User: How does this minibinder sit on its target, deoxyribose-phosphate aldolase from Silvanigrellales?

Target: MDSTLLKQSSTDSQIIELCQEALQNSFRAVCVPPNYVGLAKKILQNSNVKICSVAAFPLGYCSLDTKIFEIENLIQNGADEIDFVQNVTLVKNSNFSELEKEYKTIVSVAKDKLIKVILETALLSDEEIYKCSFLAALSGVHVVKTSTGFSTRGASLNDIEVIKNALSKYQNETGYYVGIKASGGIRCYQDAVSFVQAGATRLGTSGGLAIINEKENLSSY

Starting binder: QNEVLTFVFYFDADELAKVIKEGFKYVRDVLKEENLKPKMVIMIFISKETGQEYVIELDMEKN

Predicted complex (target, then binder):
């Protein structure tokens, strides 16, 4: 039960409403822009609602030191969960030793906080998705997410299947589970069924009215 | 007015796909019959056997 507002144009009033609705309905979490974590904490501090925010969002190619500083700031301001965007340039240059360093350092800095990596699968080949997913699991990342919502497309069934294959290998070798979140890519309820059957446990989509009414959702996000 | 509506569904083993389909129909029928226009619908599917949750979040506002 996560309620999310990450629009660049977010306002104080919208964040307050989001948090109040989460409190009133006992949602599991809210996800807010980094600069709103403090406000969300103030509203939610006496509740069980978790606060999620994002780091290096949406482009992911800032320095590791910058990511560390942002993550530490989010935790200090009250974040319980952090979604960071990976540095896709490391992936495109096949620099997996530096990618591993990025993942492991972020997990270490986050200590007991839940860490999710956003791969941005729209930019990756199947081989790259597989390698990143397996390496993220090895490095202690708790959830692999497909998309920021700011790229050319959201999740595809193929993305989820490739991620699941990598995470199943990890689980078979270690016994540890890593979650999968799909963002976008849902046109109808059958797509939601397919994503869940492929291994996703959390789905988010725009255009829910069209989907509920069995009309084709033409949004790619 | 209801800004967010949450629906919880429980399912037996091997019934998740069926229950998701039935859940979408149920939500549609409820929104129509009660003339409800929420900003967000959250559907939570919980395995009776394992307690595993599957969450589908639908942004209902016009894109």
């Amino acid at each position: 039960m996560d309620s999310t507002l990450l629009k660049q144009s977010s306002t104080d009033s919208q964040i307050i409403e989001l948090c109040q609705e989460a409190l009133q309905n006992s949602f599991r979490a809210v996800c807010v822009p980094p600069n709103y974590v403090g406000l969300a904490k103030k509203i939610l501090q006496n509740s069980n609602v978790k606060i999620c925010s994002v780091a290096a969002f949406p482009l992911g190619y800032c320095s590791l030191d910058t990511k560390i500083f942002e993550i530490e700031n989010l935790i200090q301001n009250g974040a319980d969960e952090i979604d960071f965007v990976q540095n896709v340039t490391l992936v495109k240059n096949s620099n997996f030793s530096e990618l591993e360093k990025e993942y492991k350092t972020i997990v270490s800095v986050a200590k007991d906080k839940l860490i999710k990596v956003i791969l941005e699968t729209a930019l990756l080949s199947d081989e790259e998705i597989y390698k990143c997913s397996f390496l993220a699991a090895l490095s202690g990342v708790h959830v692999v997410k497909t998309s920021t919502g700011f790229s050319t497309r959201g999740a595809s069934l193929n993305d989820i299947e490739v991620i699941k294959n990598a995470l199943s290998k990890y689980q078979n070798e270690t016994g540890y589970y890593v979650g999968i979140k799909a963002s976008g890519g849902i046109r109808c309820y059958q797509d939601a069924v397919s994503f869940v059957q492929a291994g996703a446990t959390r789905l988010g989509t725009s255009g829910g009215l069209a989907i509920i009414n069995e009309k084709e959702n033409l949004s790619s996000y | 007015q209801n800004e967010v509506l949450t629906f919880v569904f429980y399912f037996d083993a091997d019934e998740l796909a069926k229950v998701i389909k039935e859940g979408f129909k149920y939500v549609r029928d409820v929104l129509k019959e009660e003339n409800l226009k929420p900003k967000m619908v959250i559907m939570i599917f919980i395995s009776k056997e394992t307690g595993q949750e599957y969450v589908i979040e639908l942004d209902m506002e016009k894109n």

Advisor: The binder's third strand forms backbone hydrogen bonds along target Thr201, Leu203 and Thr205. Its helix lies across target Tyr189, Val193, Val196 and Ile212, with a salt bridge to Glu214. All structures and outcomes here are computed, with no laboratory measurement behind them.

User: The first trial combines E3W, L16A and K21Y. The old residues sit near target Glu17, Val196 and Tyr189, respectively. Is affinity likely to rise or fall?

Advisor: It is predicted to fall sharply, with no reliable placement of the binder. Shortening Leu16 may cost hydrophobic contact, but the three effects cannot be separated.

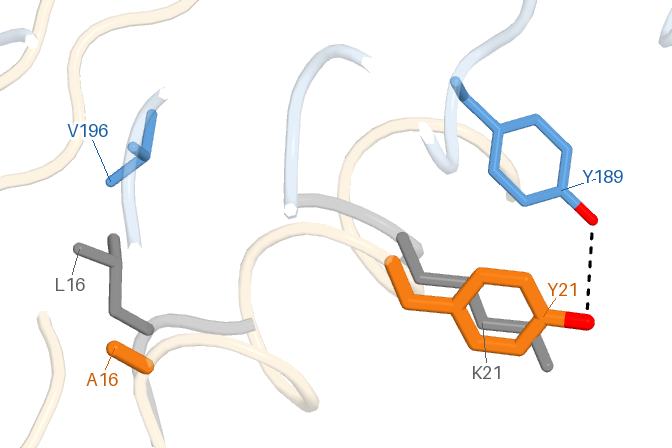
K21Y and L16A beside target Tyr189 and Val196, with old side chains gray, new ones orange and target residues blue. These views use one predicted model apiece and draw its polar contacts as dashes; a bond that most other predictions lack is treated as absent in the text.

User: Binder Tyr54 rests against target Val196 and Thr201. Does Y54R leave binding intact?

Advisor: No, predicted binding is impaired and the placement becomes uncertain. A flexible, charged arginine probably covers this largely nonpolar patch less well than a ring.

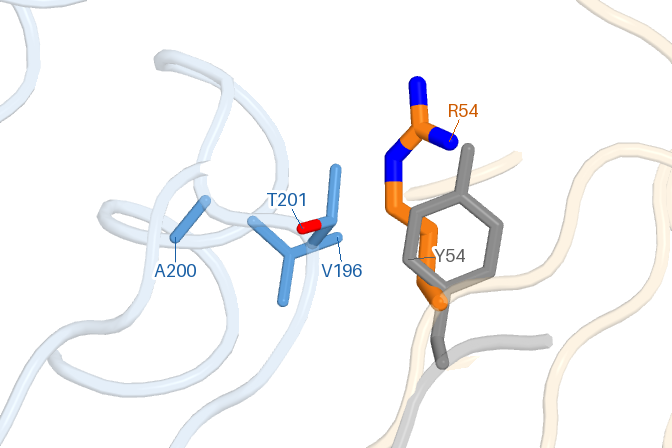
Y54R with target Val196, Ala200 and Thr201.

User: Binder Phe24 nestles among target Tyr189, Ile211 and Ile212. Does F24G help or hurt?

Advisor: It hurts predicted binding, and no clear docking emerges. Glycine presumably empties the hydrophobic pocket and may loosen the helix.

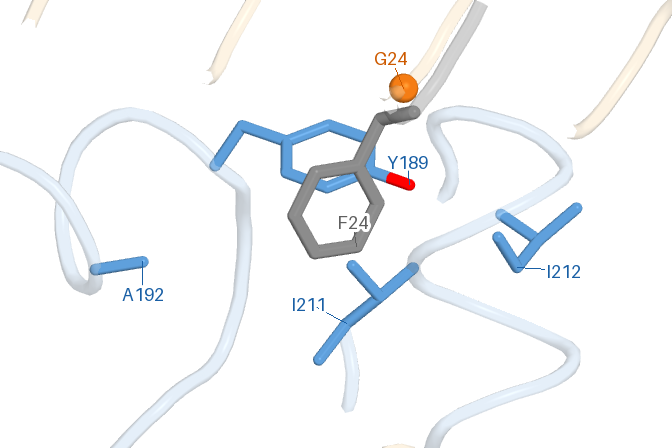
F24G with target Tyr189, Ala192, Ile211 and Ile212.

User: Binder Ile56 contacts target Leu203. Where does I56T stand against the current lead, still the starting design?

Advisor: Far behind in the predictions, without a dependable pose. Threonine keeps the branched shape but is smaller and polar, suggesting that this site needs hydrophobic bulk.

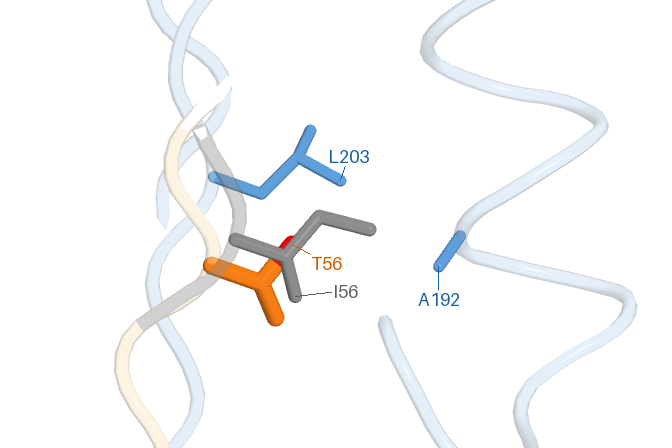
I56T with target Ala192 and Leu203.

User: Take E3D, F24Q and L58Q together. Glu3 lies near target Glu17, Phe24 fills its pocket, and Leu58 meets target Gly208 and Ile212. Is binding tighter?

Advisor: No, it is predicted to be much weaker, with the fit unresolved. Two polar amides facing a nonpolar surface are a plausible cause, though neither is isolated.

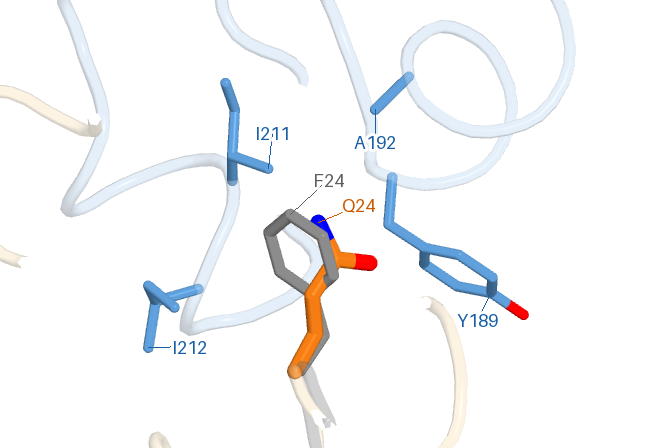
F24Q, laid onto the earlier design's pose, with target Tyr189, Ala192, Ile211 and Ile212.

User: How would F24Y change engagement, given the ring's contacts with target Tyr189, Ile211 and Ile212?

Advisor: Modelled engagement weakens greatly, leaving no trustworthy pose. The pocket may lack room or a partner for the hydroxyl. Together with the glycine result, this suggests a close fit to phenylalanine.

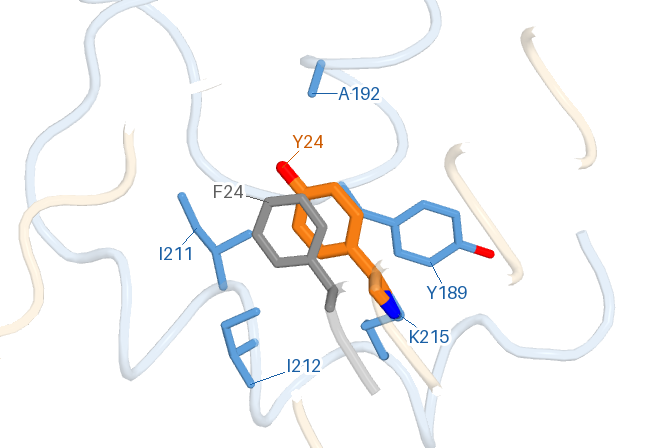
F24Y with target Tyr189, Ala192, Ile211, Ile212 and Lys215.

User: Binder Lys62, in the tail, has no lasting target contact. Is K62E likely to gain or lose affinity?

Advisor: It is predicted to gain, and becomes the current lead. Glu62 only grazes target Leu209, which does little to explain the improvement.

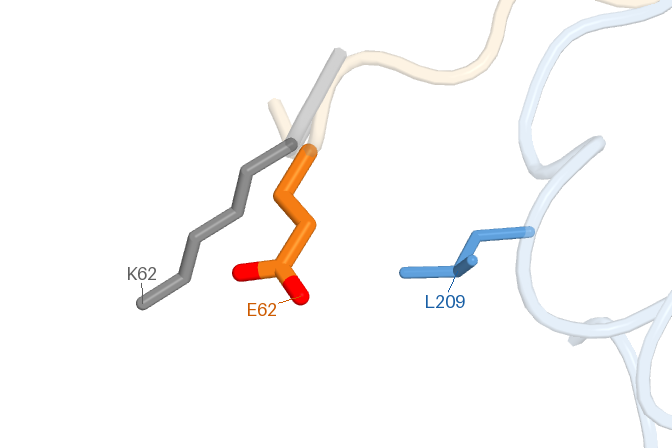
K62E with target Leu209.

User: Glu34, on the binder's helix, also lacks a steady partner. Does E34K leave binding intact?

Advisor: Yes, predicted binding is essentially untouched, and the substitution is not kept. Lys34 stays off the interface, which probably explains the tolerance. Elsewhere, binder Thr6 meets target Phe27 and binder Glu61 pairs with target Lys7, without net benefit.

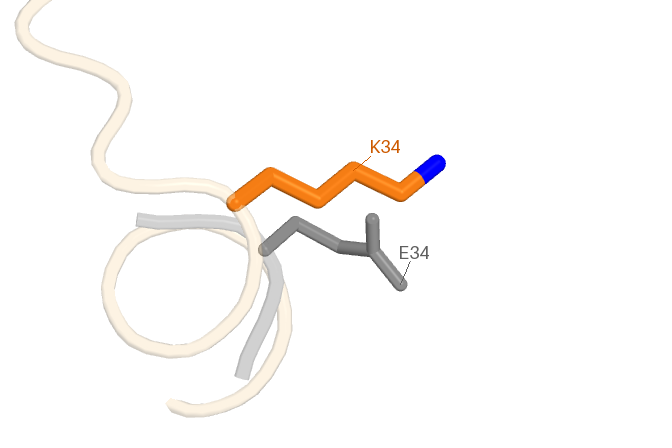
E34K, with no target residue close enough to draw.

User: Do N2M, I20V and E62G help or hurt? Asn2 hydrogen-bonds to target Glu17, Ile20 touches target Val193 and Val196, and Glu62 brushes target Leu209.

Advisor: Together they hurt predicted binding. Met2 loses Glu17, Val20 reaches only Val193, and Gly62 skims target Ser206 and Gly207. Any of these could contribute, and a new contact between binder Ala17 and target Gln197 does not compensate.

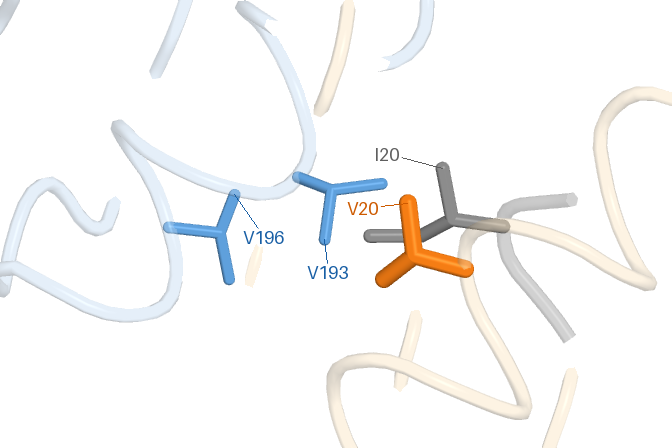
I20V with target Val193 and Val196.

User: Binder Leu16 leans on target Val196, while Lys25 has no steady contact. Where does L16I with K25D stand?

Advisor: Ahead in the predictions, so both carry forward into the current lead. The contacts do not explain why: Ile16 touches Val196 only lightly, and Asp25 sits near the like-charged target Glu214.

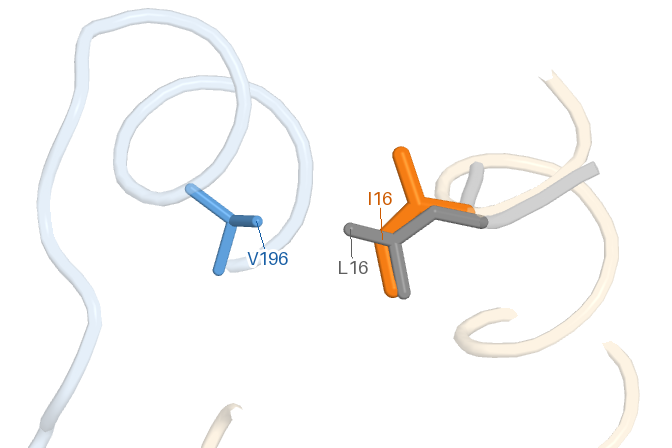
L16I with target Val196.

User: Now take R28F, E53L and M60S. Arg28 hydrogen-bonds to target Ile212's backbone and pairs with Glu214. Glu53 grazes target Thr201, and Met60 covers target Gly208, Leu209 and Ile212. Is binding tighter?

Advisor: No, it is computed to be far weaker, with no settled placement. Phenylalanine cannot make arginine's polar bonds, and serine offers little hydrophobic cover, so either could be responsible.

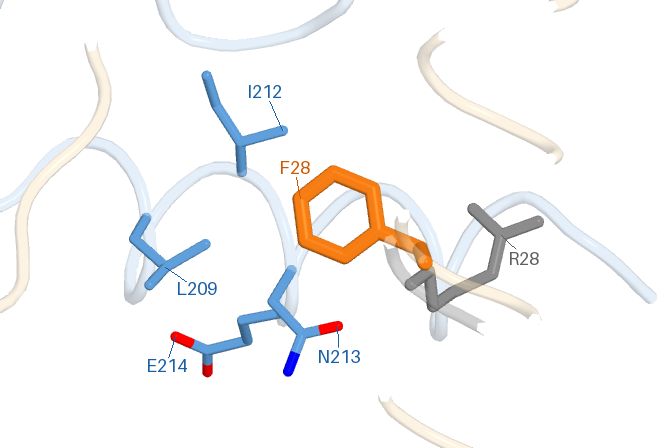
R28F with target Leu209, Ile212, Asn213 and Glu214.

User: How would E53Q with L58Q change engagement? Glu53 just reaches target Thr201, and Leu58 lies against target Gly208 and Ile212.

Advisor: Predicted engagement weakens severely, and the docking is unclear. Both variants carrying L58Q fare badly, hinting that this position needs a nonpolar side chain, though it is never changed alone.

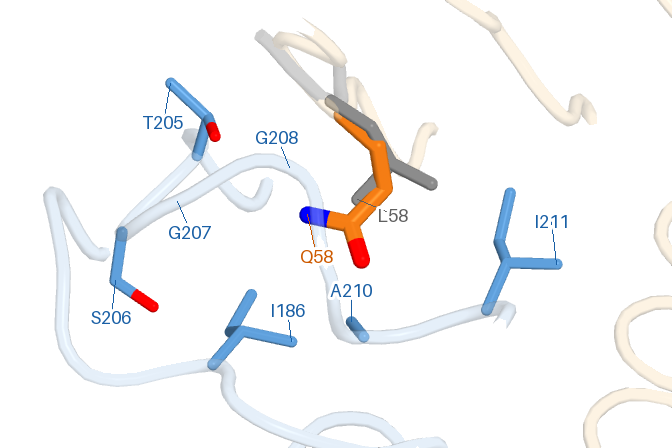
L58Q with target Ile186, Thr205, Ser206, Gly207, Gly208, Ala210 and Ile211.

User: Binder Tyr54 covers target Val196 and Thr201, and Met60 covers target Gly208, Leu209 and Ile212. Are Y54D and M60L likely to gain or lose affinity?

Advisor: A large loss is predicted, without a credible pose. Like arginine earlier, aspartate replaces the ring with a charge, which may suffice. The part played by M60L is unknown.

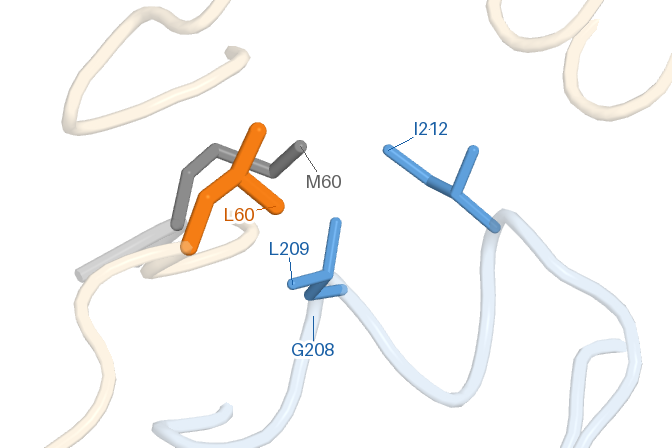
M60L with target Gly208, Leu209 and Ile212.

User: Binder Glu3 touches target Glu21 and sits near the like-charged Glu17. Does E3Q leave binding intact?

Advisor: Yes, predicted binding is about the same, and the current lead stays. Gln3 keeps the Glu21 contact while shedding the charge, so the repulsion seems to cost little.

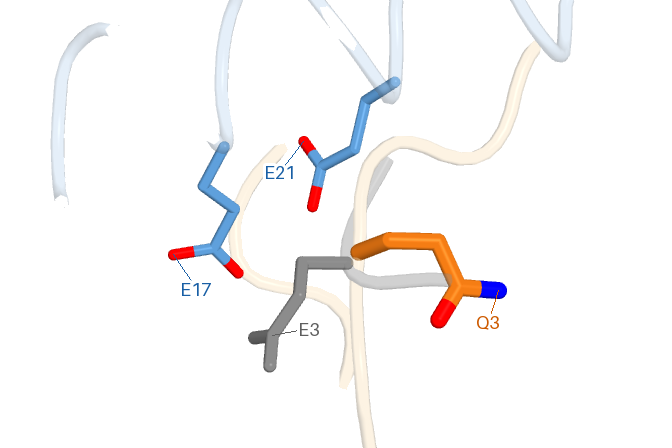
E3Q with target Glu17 and Glu21.

User: Do N2S, D25E and L31I help or hurt? In the current lead, Asn2 and Leu31 have no steady target contact, and Asp25 is near target Glu214.

Advisor: Neither, by prediction, so none is kept. Ser2 hydrogen-bonds to target Glu21, Glu25 remains near Glu214, and Ile31 stays clear. Binder Arg28 loses its hydrogen bond to target Ile212, perhaps offsetting the new one.

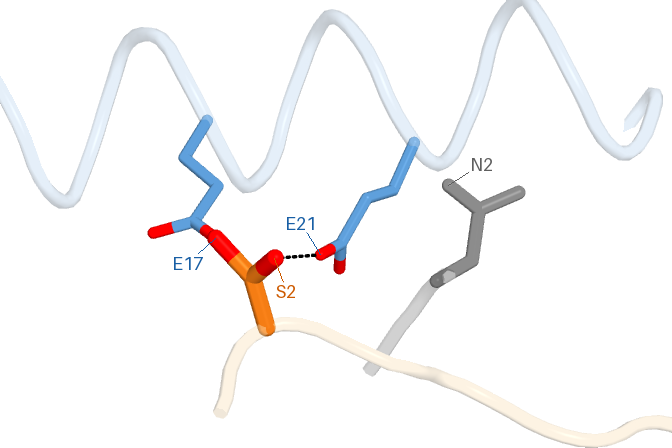
N2S, with the old binder laid onto the new pose, beside target Glu17 and Glu21.

User: Binder Ala17 brushes target Val193 and Gln197, and Arg28 holds target Ile212 and Glu214. Where does A17V with R28L stand?

Advisor: Far behind in predicted binding, with no firm placement. Both variants lacking Arg28 suffer, consistent with its salt bridge mattering, though valine might also crowd the interface.

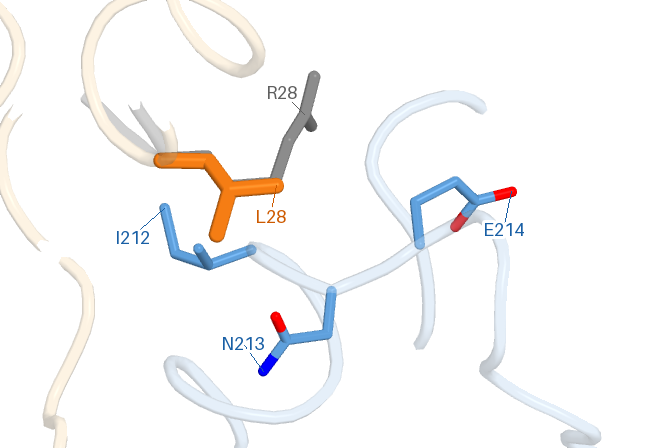
R28L with target Ile212, Asn213 and Glu214.

User: Does A17P with F24L bind more tightly? Ala17 skims target Val193 and Gln197, and Phe24 sits among target Tyr189, Ile211 and Ile212.

Advisor: No, modelled binding is much weaker and the pose is in doubt. Proline may disrupt the helix, leucine may underfill the pocket, or both.

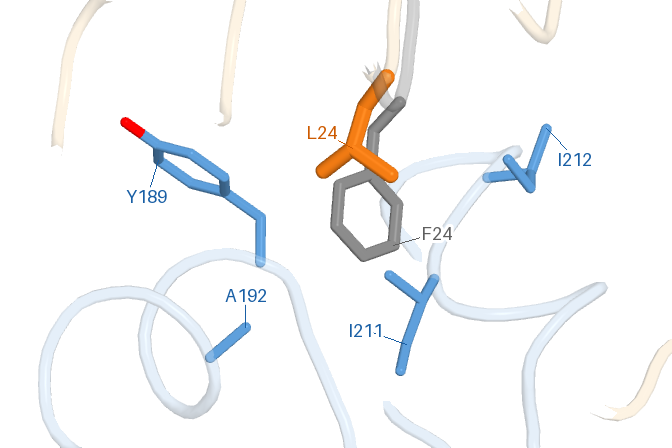
F24L with target Tyr189, Ala192, Ile211 and Ile212.

User: How would N2P, E3L and K32R change engagement? Asn2 and Lys32 lack steady contacts, while Glu3 lies by target Glu17 and Glu21.

Advisor: They strengthen predicted engagement and join the current lead. Pro2 stays free of the target, Leu3 rests on Glu17, and Arg32 hydrogen-bonds to target Asn213. Either new contact could help. Charge removal alone seems insufficient, since E3Q made little difference.

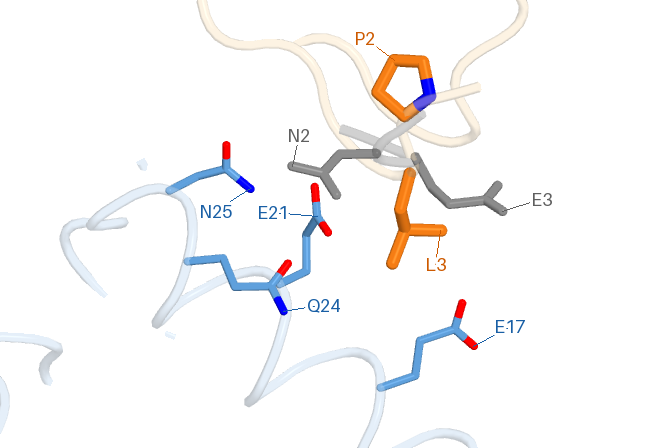
E3L and N2P with target Glu17, Glu21, Gln24 and Asn25.

User: Which design is best overall?

Advisor: That one, carrying N2P, E3L, L16I, K25D, K32R and K62E. It is predicted to bind far better than the start, with a confidently modelled interface.

Final binder: QPLVLTFVFYFDADEIAKVIKEGFDYVRDVLREENLKPKMVIMIFISKETGQEYVIELDMEEN

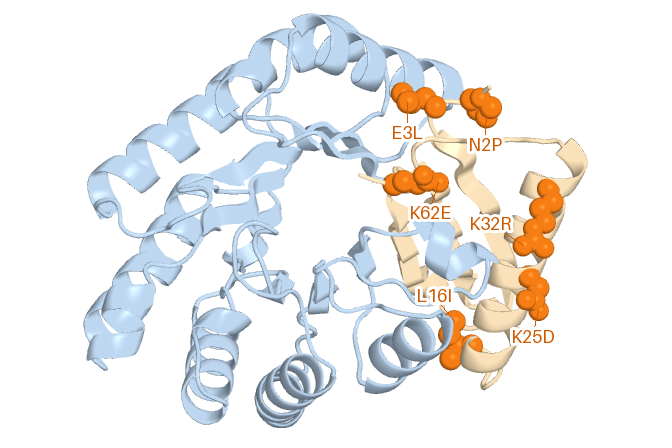
The whole final complex, with the target pale blue, the binder pale orange and side chains that differ from the start as orange spheres.

User: What does this target want from a binder?

Advisor: The predictions favor a strand, binder residues 55 to 59, whose backbone bonds along target Thr201 to Gly208, supported by hydrophobic side chains. Single substitutions make the best case for Phe24 in the pocket of target Tyr189, Ile211 and Ile212, Ile56 against target Leu203, and Tyr54 over target Val196 and Thr201.

Combined substitutions suggest, less firmly, keeping Ile20, Leu58 and Met60 bulky and nonpolar, and retaining Arg28 for target Glu214. At the edges, the predictions favor Glu62, the pairing of Ile16 with Asp25, and the group of Pro2, Leu3 and Arg32. They argue against charge at binder position 54, polar replacements at 56 and probably 58, and shrinking Phe24 or adding even a hydroxyl to it.